The target, a DNA-directed RNA polymerase subunit from Zymoseptoria (possibly a single domain of it): MFFVKNMDREVTIHPSYFNSDAEKIVLDRLRADIEGTIEGTLMVIRIVDVEDISEPKLQPGTGMAVYHLHYRAIVWRPFRGEVVDGLVSSVVNNGFFVDVGALSVFVSKAMIPSTLKYTMEGSTPAFTDNQDQSVERGTQVRLRIKGIRGEMGSMYAIGSIREDYLGPLLQ

The starting binder, a nanobody of 116 residues: QVQLVESGGGLVQPRGSLRLSCAASGFPHPIKYMSWYRQAPGKEREMVSTIWLGFGITNYSDSVKGRFTISRDNAKNTVYLHMNSLKPEDTAVYYCNAKSVKINPWGQGTQVTVSS

The site lay mostly on the target's β-strands, where Val92, Phe97, Phe106 and Tyr156 offered a hydrophobic surface bordered by polar residues such as Asn93, Asn94 and Asp99. The nanobody reached it with all three CDR loops and some of its framework. Residues are numbered sequentially along each chain, not by an antibody scheme. All structures and binding outcomes here were computed, not measured. Each mutant was made from, and compared with, the parent sequence, meaning the best design up to that point.

The first mutant had arginine in place of Lys102, a CDR3 residue that hydrogen-bonded to the backbone of the target's Ala32 and Glu35. Predicted binding was reduced, and no reliable binding arrangement emerged. Arginine keeps the charge, but its broad, flat end may have suited those backbone groups less well than lysine's compact tip.

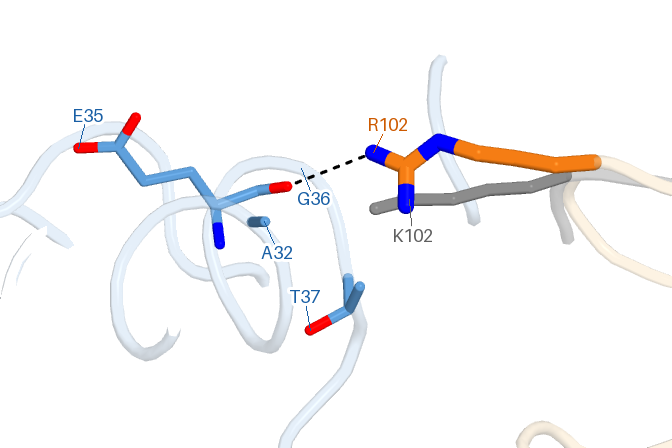
Arginine in place of Lys102 near the target's Ala32 and Glu35, with the old side chain gray, the new one orange and target residues blue. These views use one predicted model apiece and draw its polar contacts as dashes; the discussion ignores those that don't recur across predictions.

Next came leucine in place of Thr50, which rested against the target's Phe97 from CDR2. This improved predicted binding, and the mutant became the parent sequence. Leucine touched the same ring, and its larger, wholly nonpolar side chain probably made a better neighbor for it.

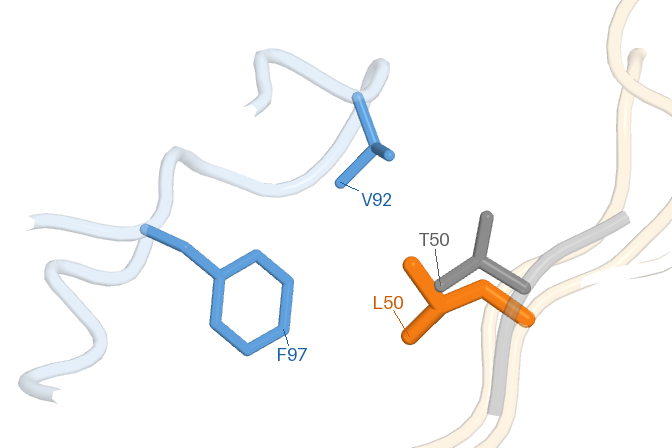
Leucine in place of Thr50, beside the target's Val92 and Phe97.

Phenylalanine in place of Leu50 put an aromatic residue at that same contact with the target's Phe97. Predicted binding was sharply reduced, with no trustworthy model of the complex. A rigid ring may need more room than this spot allows.

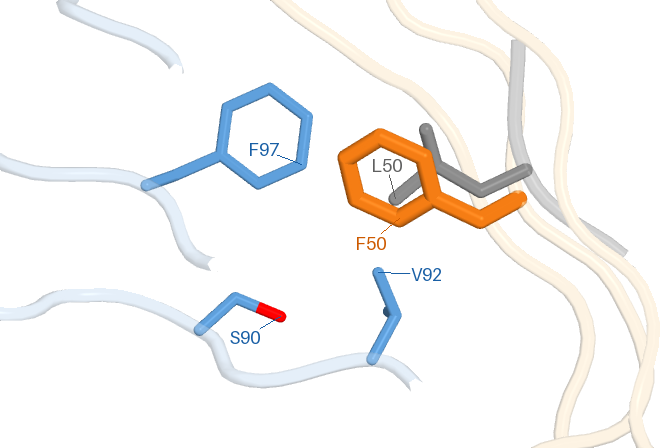
Phenylalanine in place of Leu50, with the target's Ser90, Val92 and Phe97.

Further along CDR2, Ile57 leaned on the target's Phe106. With leucine in place of Ile57, predicted binding improved, and this mutation was also carried forward. Leucine still met Phe106, while the binder's Trp52 gained a hydrogen bond and close contact with the target's Ser104, and the binder's Lys32 formed a salt bridge with the target's Asp99. Moving the side chain's branch point away from the backbone may have let the loop settle more snugly.

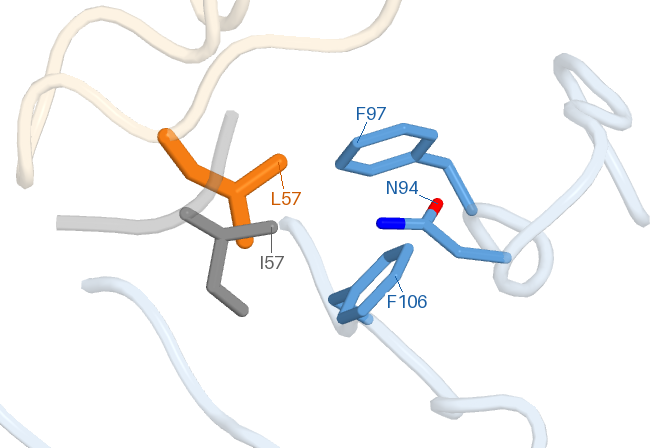
Leucine in place of Ile57, near the target's Asn94, Phe97 and Phe106.

Another mutant carried aspartate in place of Asn59, a CDR2 residue that touched the target's Val92 and hydrogen-bonded to Asn93 and Asn94. The result was reduced predicted binding. Aspartate still bonded to both asparagines, and small contacts appeared elsewhere, but the binder's Trp52 lost the target's Ser104 and the Lys32 salt bridge opened. Those losses, or the cost of partly burying a charge, may have outweighed the gains.

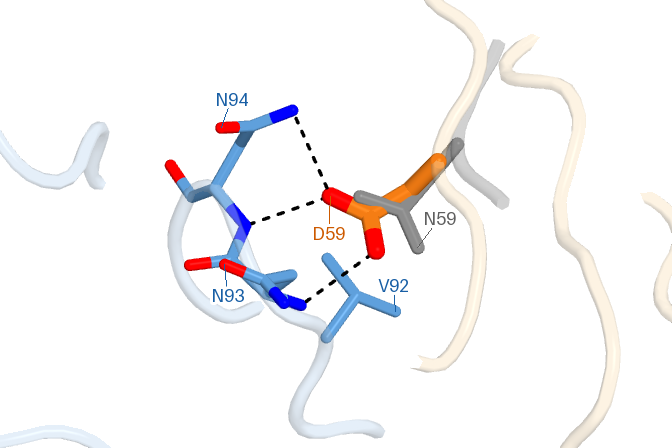
Aspartate in place of Asn59, alongside the target's Val92, Asn93 and Asn94.

Methionine in place of Phe55 changed a CDR2 residue that lay against the target's Arg149 and Tyr156. Predicted binding was reduced. Methionine kept Tyr156 but no longer met Arg149, and despite some new contacts elsewhere, the binder's links from Trp52 to Ser104 and from Lys32 to Asp99 disappeared again. An aromatic face can lie well against both arginine and tyrosine, and a flexible chain seemed an incomplete substitute.

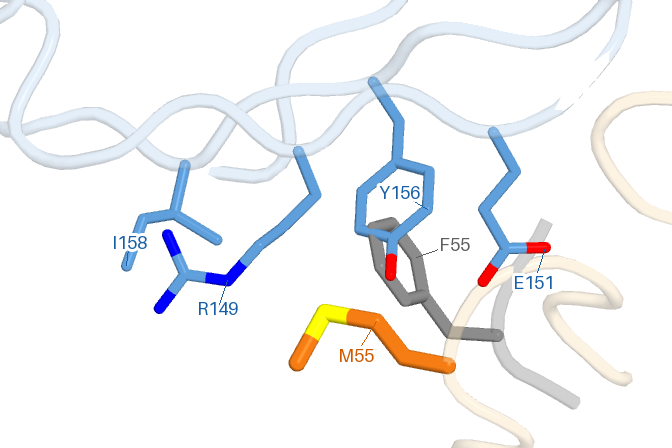
Methionine in place of Phe55, among the target's Arg149, Glu151, Tyr156 and Ile158.

In CDR1, Tyr33 hydrogen-bonded to the target's Ser89 and touched Ser90 and Phe97. Methionine in place of Tyr33 greatly reduced predicted binding and left the nanobody without a dependable position on the target. A purely nonpolar side chain may be a poor match for the serines here.

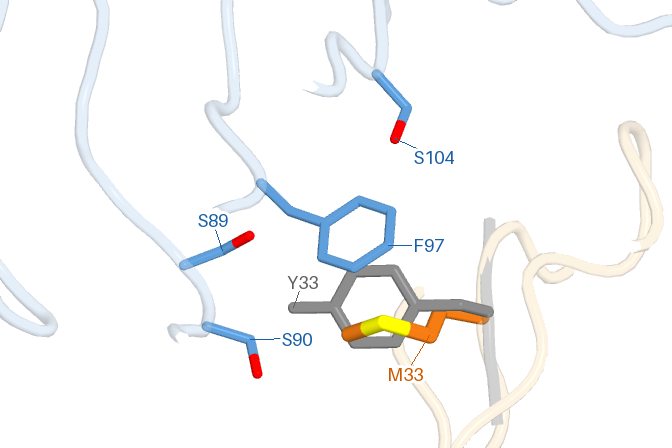
Methionine in place of Tyr33, overlaid on the parent complex near the target's Ser89, Ser90 and Phe97.

Tryptophan in place of Tyr33 offered the target's serines and Phe97 a larger ring system. Here too predicted binding was much reduced, and the modelled placement was uncertain. Being aromatic was not enough, and the extra bulk may have been hard to accommodate.

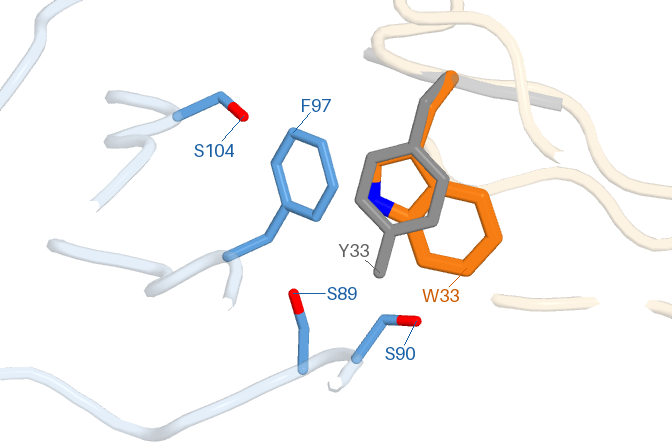
Tryptophan in place of Tyr33, overlaid on the parent complex near the target's Ser89, Ser90 and Phe97.

Pro30, also in CDR1, only grazed the target's Met152, Gly153 and Ser154. Putting glutamine in place of Pro30 reduced predicted binding. Glutamine actually made more of the position, touching Ser154 and hydrogen-bonding to Tyr156, but the binder's Trp52 lost its hold on the target's Ser104. Proline may have mattered more for shaping the loop than for its own contacts.

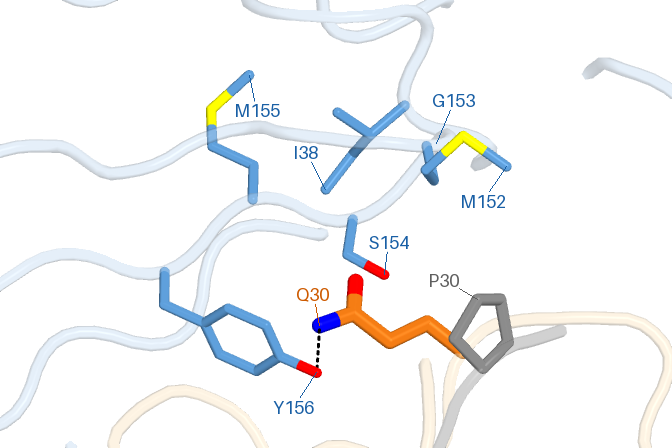
Glutamine in place of Pro30, near the target's Met152, Gly153, Ser154 and Tyr156.

Glutamine in place of Gly54 added a side chain where CDR2 just brushed the target's Glu151 and Tyr156. Predicted binding was reduced by a wide margin, and no convincing complex formed. Glycine permits backbone angles that other residues resist, so the mutation may have strained the turn or crowded the target.

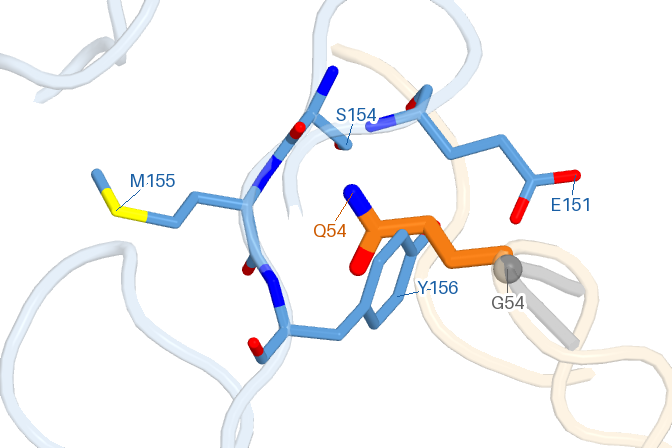
Glutamine in place of Gly54, overlaid on the parent complex near the target's Glu151 and Tyr156.

One residue along, glutamine in place of Phe55 set a polar amide where the ring had met the target's Arg149 and Tyr156. Predicted binding was heavily reduced, with no settled docking position. Glutamine is neither aromatic nor hydrophobic, so it probably replaced little of what phenylalanine supplied.

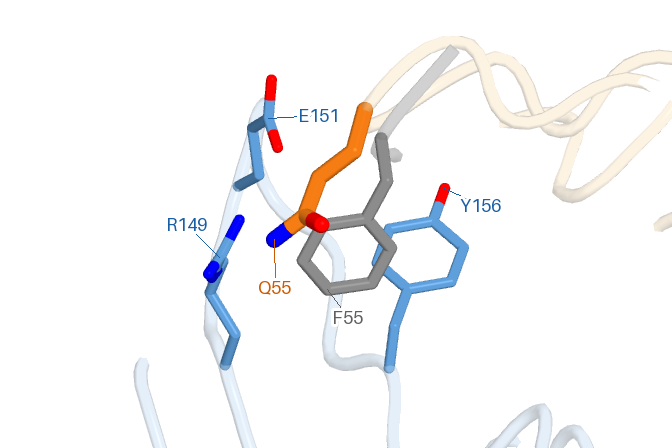
Glutamine in place of Phe55, overlaid on the parent complex near the target's Arg149, Glu151 and Tyr156.

Threonine in place of Leu50 restored the original residue against the target's Phe97, this time with Leu57 present in the binder. The reversal strongly reduced predicted binding and yielded no reliable complex. Threonine had supported a modelled interface in the starting design, so its cost may depend on the surrounding sequence. In both settings, leucine's larger nonpolar surface was favored.

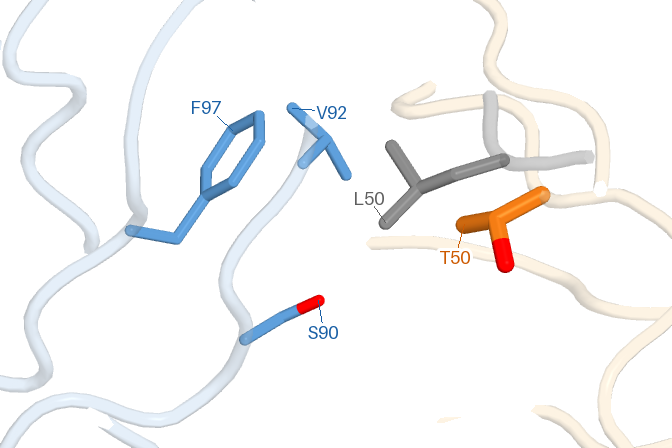
Threonine in place of Leu50, with the target's Ser90, Val92 and Phe97.

Leucine in place of Phe55 presented a branched hydrophobic group to the target's Arg149 and Tyr156. A large reduction in predicted binding followed. Leucine touched both residues and Ile158 as well, although the binder's Trp52 again parted from Ser104 and its Lys32 from Asp99. Methionine lost the same links at less cost, so the contacts do not explain the size of the drop. Together, the mutants at this position suggested a preference for a flat aromatic ring.

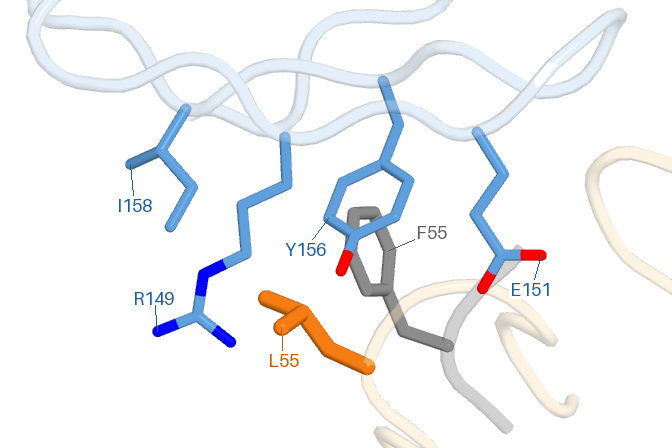
Leucine in place of Phe55, among the target's Arg149, Glu151, Tyr156 and Ile158.

With aspartate in place of Leu50, a carboxylate took over the position facing the target's Phe97. Predicted binding was severely reduced, and the nanobody found no well-defined placement. Shielding a charge from water against a hydrophobic ring is generally costly, which probably applied here.

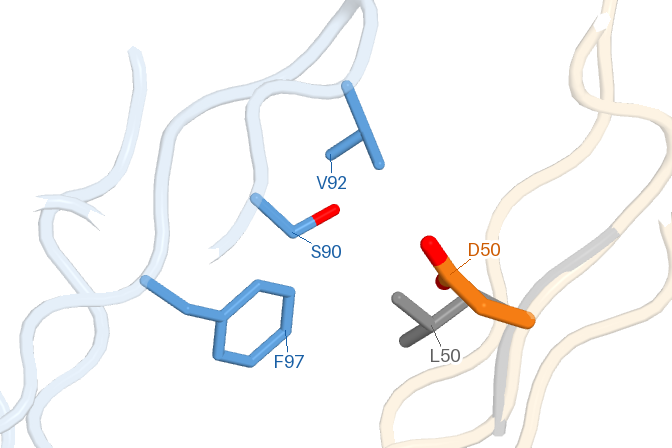
Aspartate in place of Leu50, overlaid on the parent complex near the target's Ser90, Val92 and Phe97.

Glutamate in place of Tyr33 brought a carboxylate to the position that had contacted the target's Ser89, Ser90 and Phe97. Predicted binding was improved, making this the new parent sequence. Glutamate itself only skimmed Phe97. The binder's Lys99 now hydrogen-bonded to Ser89, its Lys76 reached Met152, and its Lys32 met Tyr156 while giving up the salt bridge to Asp99. Glutamate may have helped organize the binder's lysines in a way methionine and tryptophan could not, but its own contacts do not explain the gain.

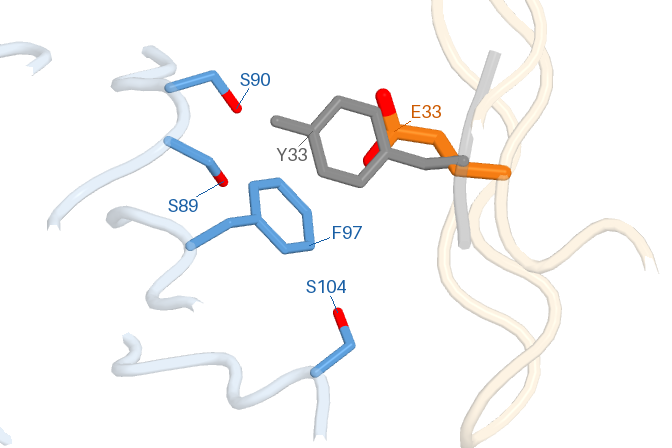
Glutamate in place of Tyr33, near the target's Ser89, Ser90, Phe97 and Ser104.

Asparagine in place of Leu57 swapped the hydrophobic partner of the target's Phe106 for an amide of similar shape. This reduced predicted binding markedly, and no credible complex was obtained. Shape alone seemed insufficient without a nonpolar surface to cover the ring.

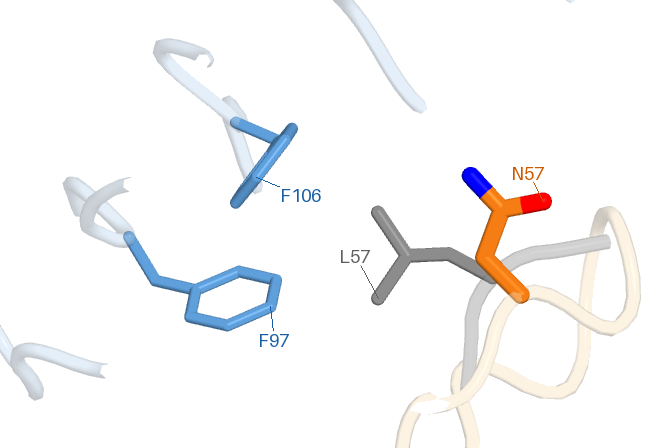
Asparagine in place of Leu57, overlaid on the parent complex near the target's Phe97 and Phe106.

Histidine in place of Leu57 set a small, polar aromatic ring at the contact with the target's Phe106. Predicted binding was greatly reduced, and the binding arrangement remained in doubt. As with asparagine, polarity was the likely problem.

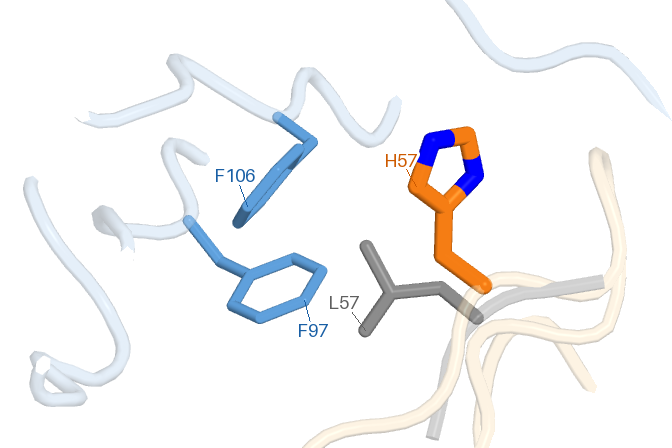
Histidine in place of Leu57, with the target's Phe97 and Phe106.

The best design overall carried leucine in place of Thr50, leucine in place of Ile57 and glutamate in place of Tyr33. Its predicted binding was much improved over the start, and its interface was modelled with confidence.

The final sequence: QVQLVESGGGLVQPRGSLRLSCAASGFPHPIKEMSWYRQAPGKEREMVSLIWLGFGLTNYSDSVKGRFTISRDNAKNTVYLHMNSLKPEDTAVYYCNAKSVKINPWGQGTQVTVSS

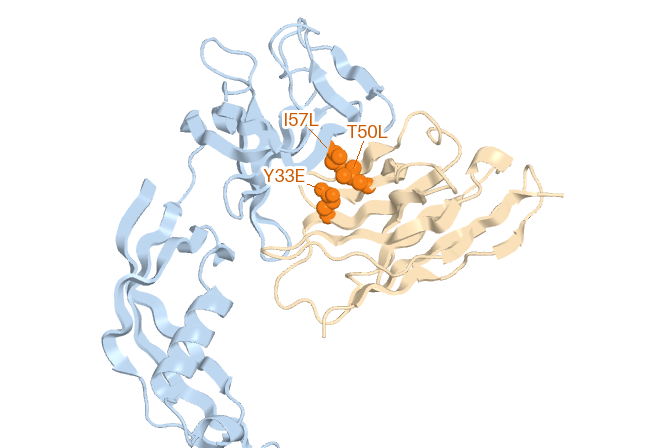
The final complex, with the target pale blue, the binder pale orange and the side chains that differ from the start as orange spheres.

For this target, the predictions favor a hydrophobic center supplied by CDR2: leucine at binder position 50 against Phe97, leucine at 57 against Phe106, and phenylalanine at 55 against Arg149 and Tyr156. The binder's Trp52 was never mutated, but it spanned the target's Phe97, Phe106 and Tyr156, and every mutant seen to lose its bond to Ser104 had reduced predicted binding.

Around that center, the predictions favor the binder's Asn59 for the target's Asn93 and Asn94, and Lys102 for the backbone of Ala32 and Glu35. They also favor glutamate at binder position 33, with the binder's Lys99 engaging the target's Ser89 and Asp99, and they support keeping Pro30 and Gly54 in the loops. They argue against polar residues at binder positions 50, 55 and 57, a ring at 50, a non-aromatic substitute at 55, and methionine or tryptophan at 33.